# Fitting a nanobody to the toxin ParE1/3/4

How does a binder grip a surface that is partly oily and partly polar? This site on the toxin ParE1/3/4 from Hyphomicrobiales mixes hydrophobic and charged helical residues with a loop whose backbone offers hydrogen bonds. A binder must cover nonpolar surface without leaving polar groups buried and unpartnered.

Target sequence: MRHIRWSTAAEADFDEIITFIAAANHVAAEKIEQLIEDRVDRLRDFPNLGRIGKPENTRELLIIGTPYFAVYILDSDPLVLRILHGAQRWPPTDPE

Starting nanobody: EVQLVESGGGLVQAGGSLRLSCVASGITKPLIFMAWYRQPPGNERDWVATIVDDLAMYADSVKGRFTVSRDNAKNTLYLQMNSLEPEDTATYYCWDYEDDIWGQGTLVTVSS

This is the structural model for those sequences.
Amino acid sequence: MRHIRWSTAAEADFDEIITFIAAANHVAAEKIEQLIEDRVDRLRDFPNLGRIGKPENTRELLIIGTPYFAVYILDSDPLVLRILHGAQRWPPTDPE
Amino acid sequence: EVQLVESGGGLVQAGGSLRLSCVASGITKPLIFMAWYRQPPGNERDWVATIVDDLAMYADSVKGRFTVSRDNAKNTLYLQMNSLEPEDTATYYCWDYEDDIWGQGTLVTVSS
Repeated sequence: MRHIRWSTAAEADFDEIITFIAAANHVAAEKIEQLIEDRVDRLRDFPNLGRIGKPENTRELLIIGTPYFAVYILDSDPLVLRILHGAQRWPPTDPE
Repeated sequence: EVQLVESGGGLVQAGGSLRLSCVASGITKPLIFMAWYRQPPGNERDWVATIVDDLAMYADSVKGRFTVSRDNAKNTLYLQMNSLEPEDTATYYCWDYEDDIWGQGTLVTVSS
């Protein structure tokens, strides 16, 4: 059984997103939190679910119904690197 | 069982407006998390807009032109589409996240 690992940066991203939404709407924050967790948990059974990302060996999992996506790599287990908004730049070295 | 029925699609000239409706029936609990998707002819289904409670989120391609809203008394989700472009031509579907139910779709055609 695969374990989903989260980098410190991904955990911070997730907390920031949920905190931002909760400032406006606690109900929405709870639902988006559950959605992100449920989507990332699908990587246990479907590690290739995300599309191939731009940095080598990365994949991007769309959080369906939101502008967010998870950047992850496949080591022995999935490792979530970031949770980004679609308007944010990735990788960070390029302008829009 | 929850059922979603979209309506309001049609033929419209570029620059025009349409308002789509998605009426939900068979509801046993409030539908809090709903979205609009669209499928252009011959292409995959693309996310358009989402509403979670009263928080709205939009795809970049429609931000500022489309507005999602809902009337809980009528169990109806709306999509107000302004400044329509030919690229907006698609079948529009509403989606209920919690039940994973899709409507049958309503066709929007934007002519130049």

All structures and outcomes here are computed, and none has been measured. Residues are numbered sequentially along each chain, without an antibody numbering scheme. Each trial makes one replacement in the best design so far and is compared with that design.

## Trial 1: L55P

What happens if proline replaces leucine in the binder's CDR2 loop?

Prediction: The effect is negative. L55 rests against target A28, whereas the proline variant cannot be placed reliably. Proline's short ring may lose that reach or distort the loop.

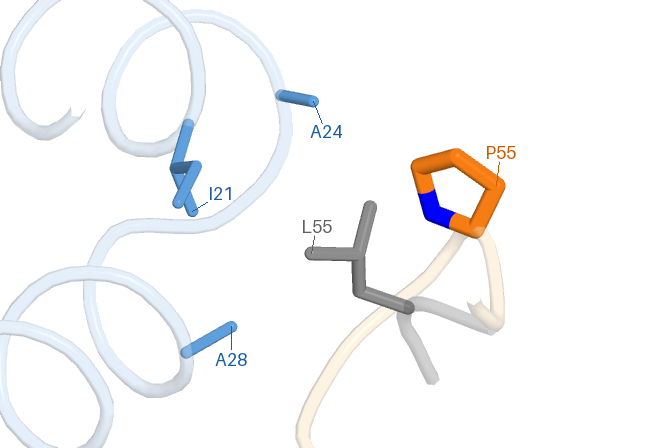
L55P laid onto the earlier pose near target I21, A24 and A28, with the old side chain gray, the new one orange and target residues blue. These views use one predicted model apiece and draw its polar contacts as dashes; the text follows the consensus of the predictions, so the two can differ.

## Trial 2: D53K

How does a charge reversal in CDR2 fare?

Prediction: It scores below the starting design. D53 hydrogen-bonds to target N25 and touches V27; with lysine, the binding geometry becomes uncertain. A long, positive side chain probably cannot stand in for a short hydrogen-bond acceptor.

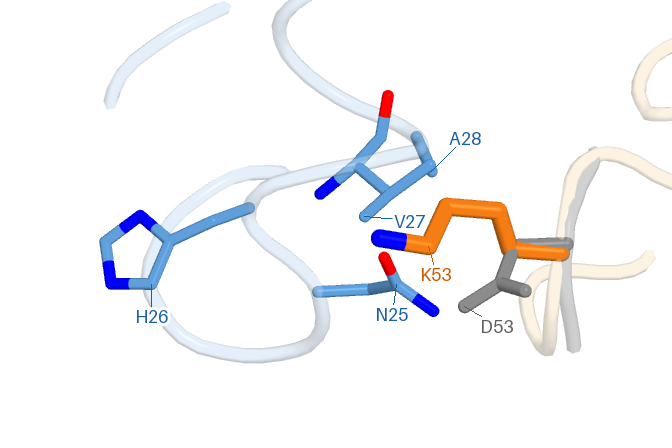
D53K laid onto the earlier pose, with target N25, H26, V27 and A28.

## Trial 3: L55F

What does an aromatic ring do at position 55?

Prediction: The effect is strongly positive, and L55F is carried forward. Leucine meets only target A28, but phenylalanine also reaches F20, I21 and A24. Alanines leave room on a helix surface, and the broad ring plausibly fills it while covering their hydrophobic neighbours.

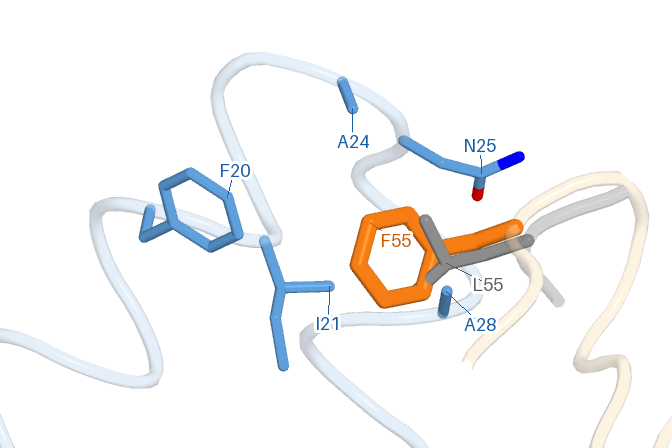
L55F beside target F20, I21, A24, N25 and A28.

## Trial 4: F55V

How does valine compare with that phenylalanine?

Prediction: Valine scores far below it. The ring's spread from target F20 to A28 gives way to an unreliable pose. Valine is hydrophobic too, but is probably too short to span the patch.

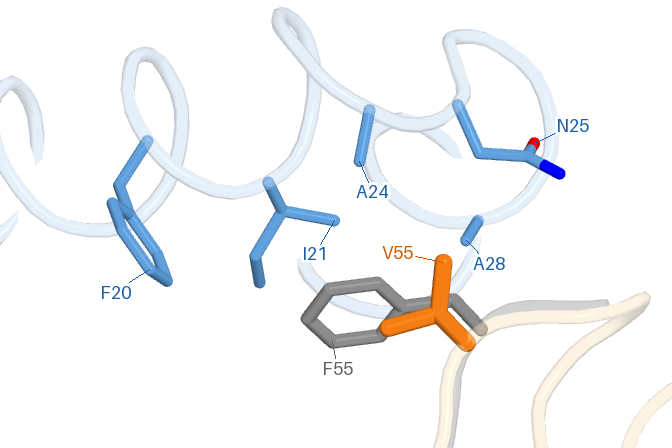
F55V with target F20, I21, A24, N25 and A28.

## Trial 5: Y97R

What follows from putting arginine into CDR3?

Prediction: The effect is about neutral, so tyrosine stays. Y97 lies against target L35, while R97 forms a salt bridge with target D38. Binder V52 also loses touch with target I32. The new charge pair may merely offset the lost packing.

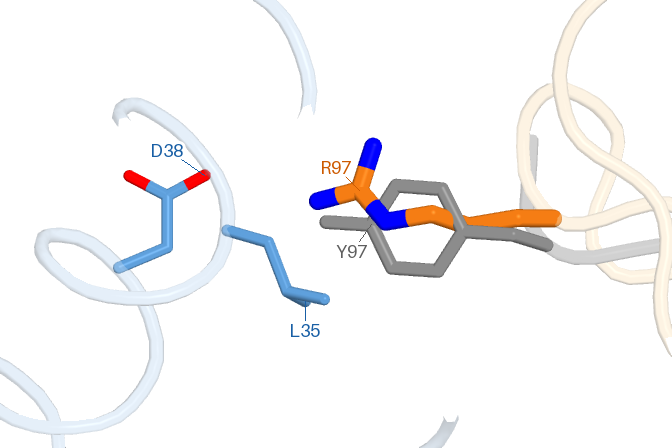
Y97R near target L35 and D38.

## Trial 6: V52Y

What if CDR2 carries tyrosine at position 52?

Prediction: The effect is strongly negative. V52 nestles among target A28, K31 and I32, and the tyrosine variant has no dependable pose. The space likely suits a compact side chain, leaving a ring nowhere to go.

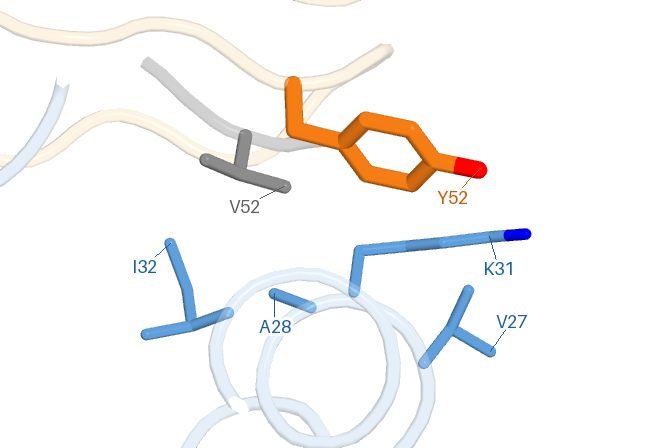
V52Y with target V27, A28, K31 and I32.

## Trial 7: A56K

How does lysine compare with alanine at CDR2 position 56?

Prediction: Lysine scores above alanine, and A56K joins L55F. Neither residue holds a steady contact with the target. Elsewhere, binder D100 gains a salt bridge to target R42 and binder W102 meets target I64, while binder W47 and D53 lose packing against target G65 and N25, respectively. The benefit may be indirect; the contacts do not show how it arises.

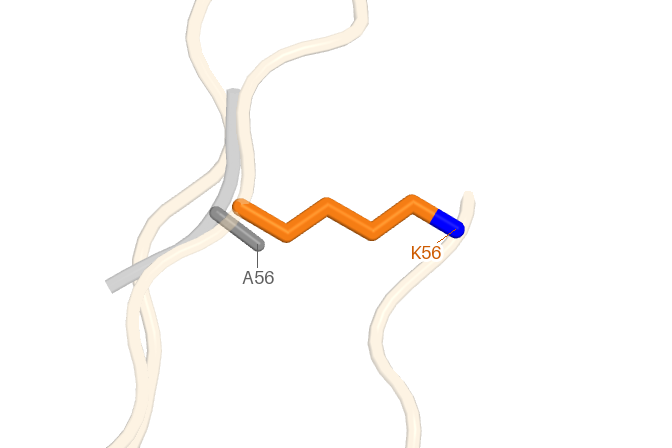
A56K, with no target residue close enough to be drawn.

## Trial 8: I32W

What does tryptophan do in the binder's CDR1?

Prediction: Its effect is negative. Binder I32 leans on target K31, but tryptophan meets V27 instead. The hydrogen bond from binder Y97 to target D38 disappears, as does the salt bridge from binder E98 to target K31. The bulky ring may unsettle this part of the interface.

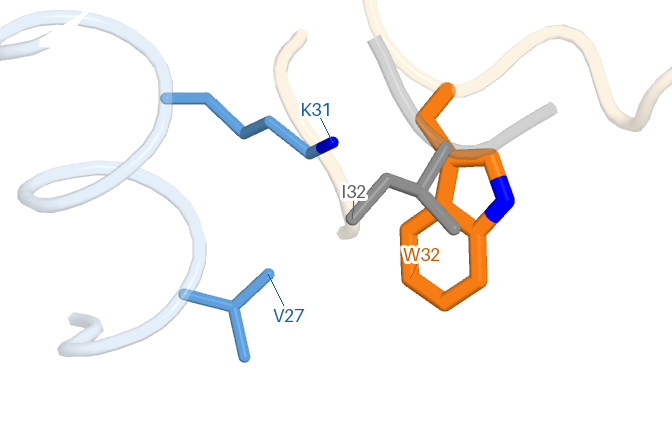
I32W beside target V27 and K31.

## Trial 9: F55L

With K56 in place, what happens when leucine returns?

Prediction: The reversion scores below the best design so far. F55 now covers target I21, A24, N25 and A28, of which leucine keeps only A28. Binder D53 regains packing against target N25, while binder W102 leaves target I64. The ring's wider coverage again seems to matter.

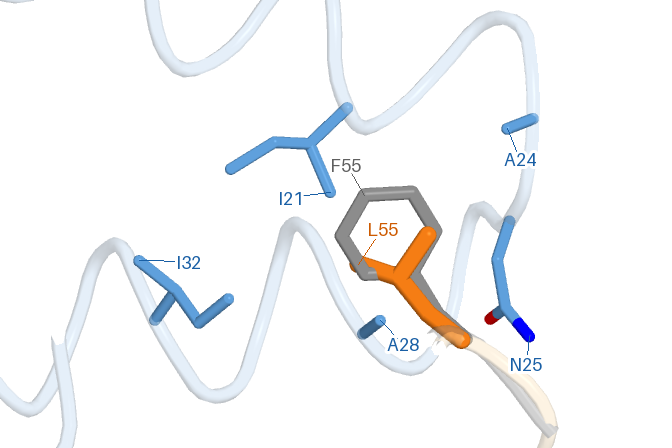
F55L with target I21, A24, N25, A28 and I32.

## Trial 10: W95L

How does leucine fare in place of the CDR3 tryptophan?

Prediction: The outcome is essentially unchanged, and W95 stays. Tryptophan covers target I64 and G65; leucine has no steady partner, and the pose shifts. Binder W47 picks up target G65, and binder M57 reaches target I32 and T66. Binder I32 and D53 lose packing, and binder Y37 loses its hydrogen bond to the target G65 backbone. The rearrangement may balance gains against losses.

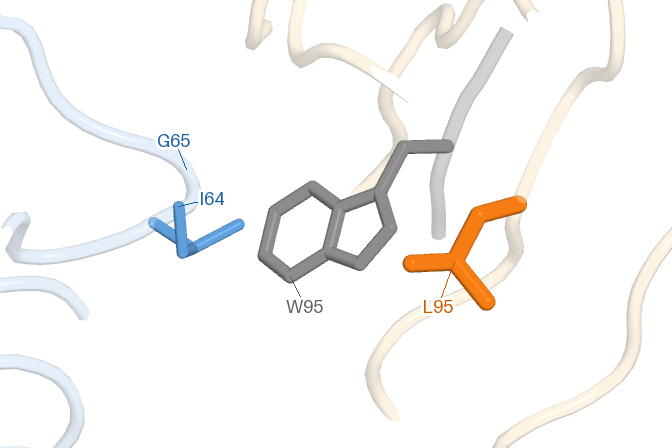
W95L near target I64 and G65.

## Trial 11: Y97N

What about a small amide at position 97?

Prediction: The effect is strongly positive, and Y97N is added to L55F/A56K. Tyrosine rests on target L35 and hydrogen-bonds to D38, while asparagine only grazes L35. Binder E98 also loses its salt bridge to target K31. These losses do not explain the gain. Relief of crowding is one possibility, consistent with bulky arginine bringing no benefit.

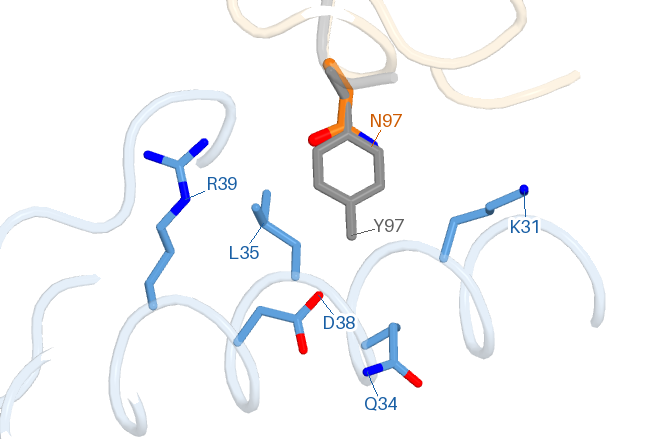
Y97N with target K31, Q34, L35, D38 and R39.

## Trial 12: D54P

What does proline do at CDR2 position 54?

Prediction: It scores far below aspartate. D54 hydrogen-bonds to target N25, and with proline the complex is no longer modelled convincingly. Proline removes the carboxylate and restricts the backbone, either of which could be responsible.

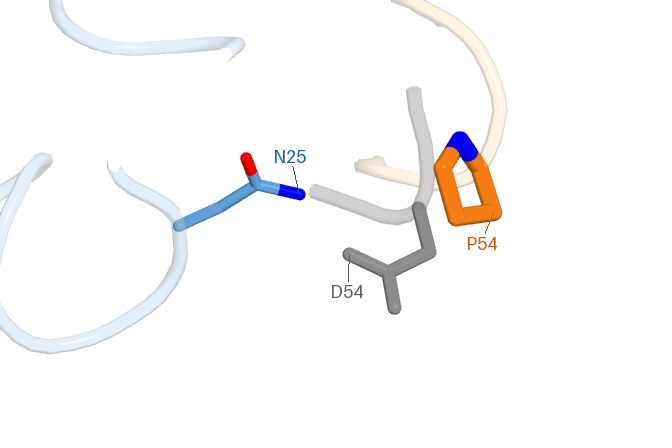
D54P near target N25.

## Trial 13: T50L

How does leucine compare with threonine at the base of CDR2?

Prediction: The effect is negative. T50 hydrogen-bonds to the backbone of target G65, whereas leucine lies against T66. Binder W47 now bonds to that backbone and binder Y37 packs against G65, apparently without making up for the lost hydroxyl.

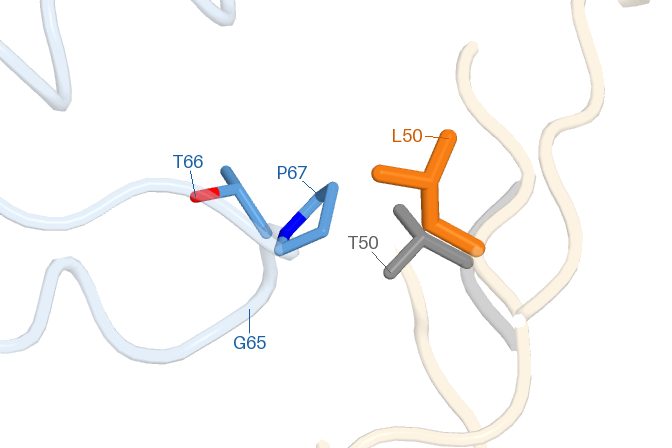
T50L beside target G65, T66 and P67.

## Trial 14: F55I

Where does isoleucine stand at position 55?

Prediction: Far below phenylalanine. The ring's contacts with target I21, A24, N25 and A28 give way to an uncertain placement. Leucine, of the same size, does hold a pose, so shape probably counts: isoleucine, like valine, branches close to the backbone.

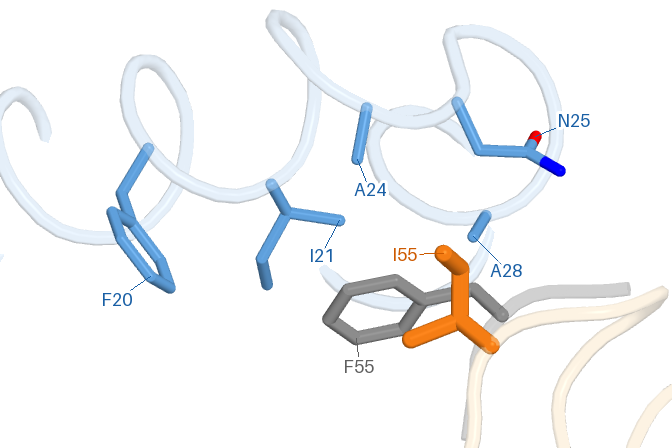
F55I with target F20, I21, A24, N25 and A28.

## Trial 15: W95M

What happens with flexible methionine at position 95?

Prediction: The effect is negative. Methionine keeps tryptophan's contact with target I64 but loses G65. Binder Y37, N97 and E98 gain contacts with target G65, L35 and K31, respectively, to no net benefit. Thinner coverage of the loop could matter, but leucine loses more at no cost, so these contacts alone do not explain the result.

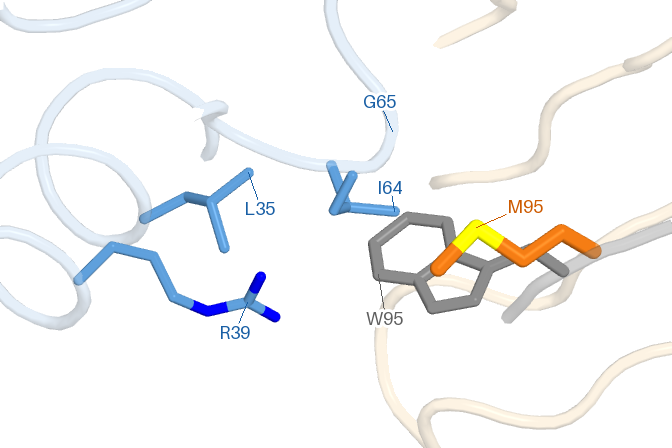
W95M with target L35, R39, I64 and G65.

## Trial 16: T50A

How does the design respond to alanine at position 50?

Prediction: It scores below the best design so far. Threonine's hydrogen bond to the target G65 backbone dwindles to a faint touch. Binder Y37 and W47 engage G65 as in trial 13, and binder F33 trades target K31 for T66. Both a larger and a smaller nonpolar residue fall short, suggesting that the hydroxyl matters.

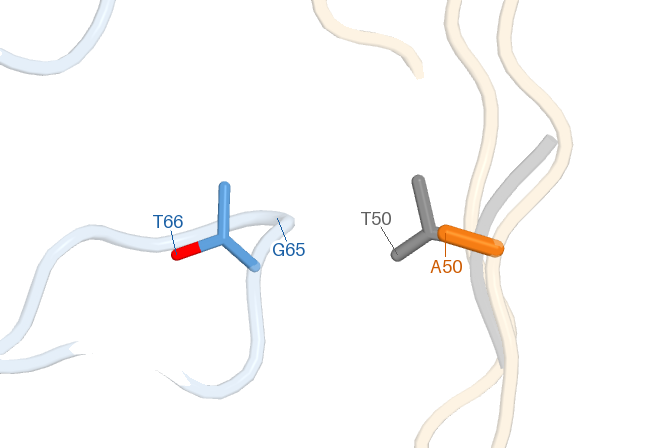
T50A near target G65 and T66.

## Trial 17: F33D

What if aspartate replaces the phenylalanine in CDR1?

Prediction: The effect is strongly negative. F33 bridges helix and loop by touching target K31, I32, L35 and G65; the aspartate variant has no trustworthy pose. Even with K31 nearby, a small charged group is probably a poor cover for this largely nonpolar surface.

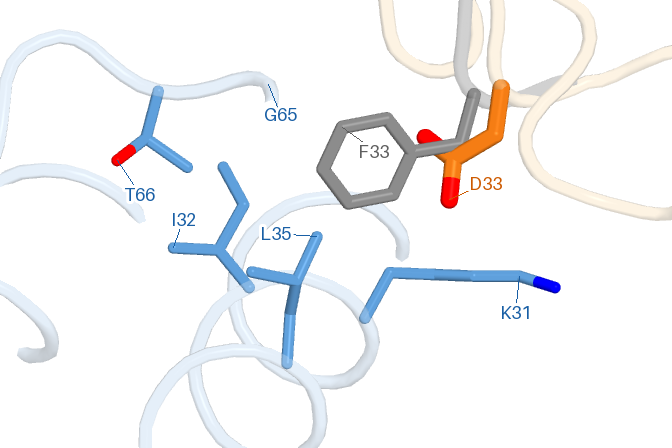
F33D with target K31, I32, L35, G65 and T66.

## The resulting design

The best design overall carries L55F/A56K/Y97N. It scores far above the start, and its interface is predicted with confidence.

Final sequence: EVQLVESGGGLVQAGGSLRLSCVASGITKPLIFMAWYRQPPGNERDWVATIVDDFKMYADSVKGRFTVSRDNAKNTLYLQMNSLEPEDTATYYCWDNEDDIWGQGTLVTVSS

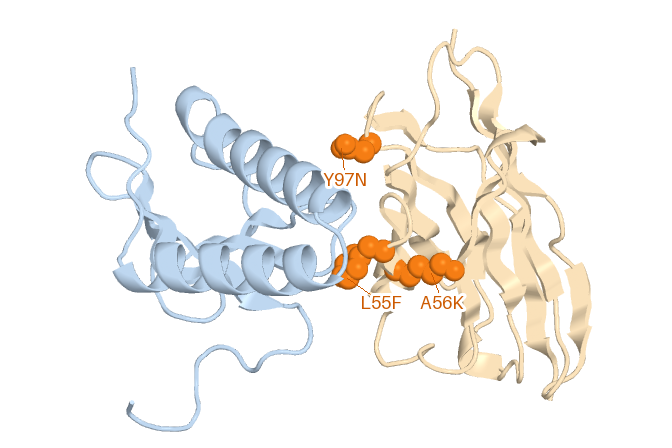
The whole final complex, with the target pale blue, the binder pale orange and side chains that differ from the start as orange spheres.

## What this target wants from a binder

On the helical face, the predictions favor aromatic rings at binder positions 55 and 33. F55 covers the patch around target I21, A24 and A28, while F33 spans target K31, I32, L35 and G65. Beside them, compact hydrophobic residues are preferred at binder positions 52 and 32, where larger rings score lower.

The predictions also favor keeping short polar partners: binder D53 and D54 for target N25, and binder T50 for the target G65 backbone. Binder W95 covers target I64 and G65, although leucine does about as well in a shifted pose. Binder Y37, W47, M57 and W102 also line the target loop, and binder D100 pairs with target R39 and R42, but none of these is tested by replacement. Small, polar N97 and the lysine at 56 are favored for reasons the contacts leave open.

The modelled results argue against proline at 54 or 55, aliphatic residues at 55, nonpolar residues at 50, methionine at 95, a positive charge at 53 and a negative one at 33. An added salt bridge does not by itself promise stronger predicted binding.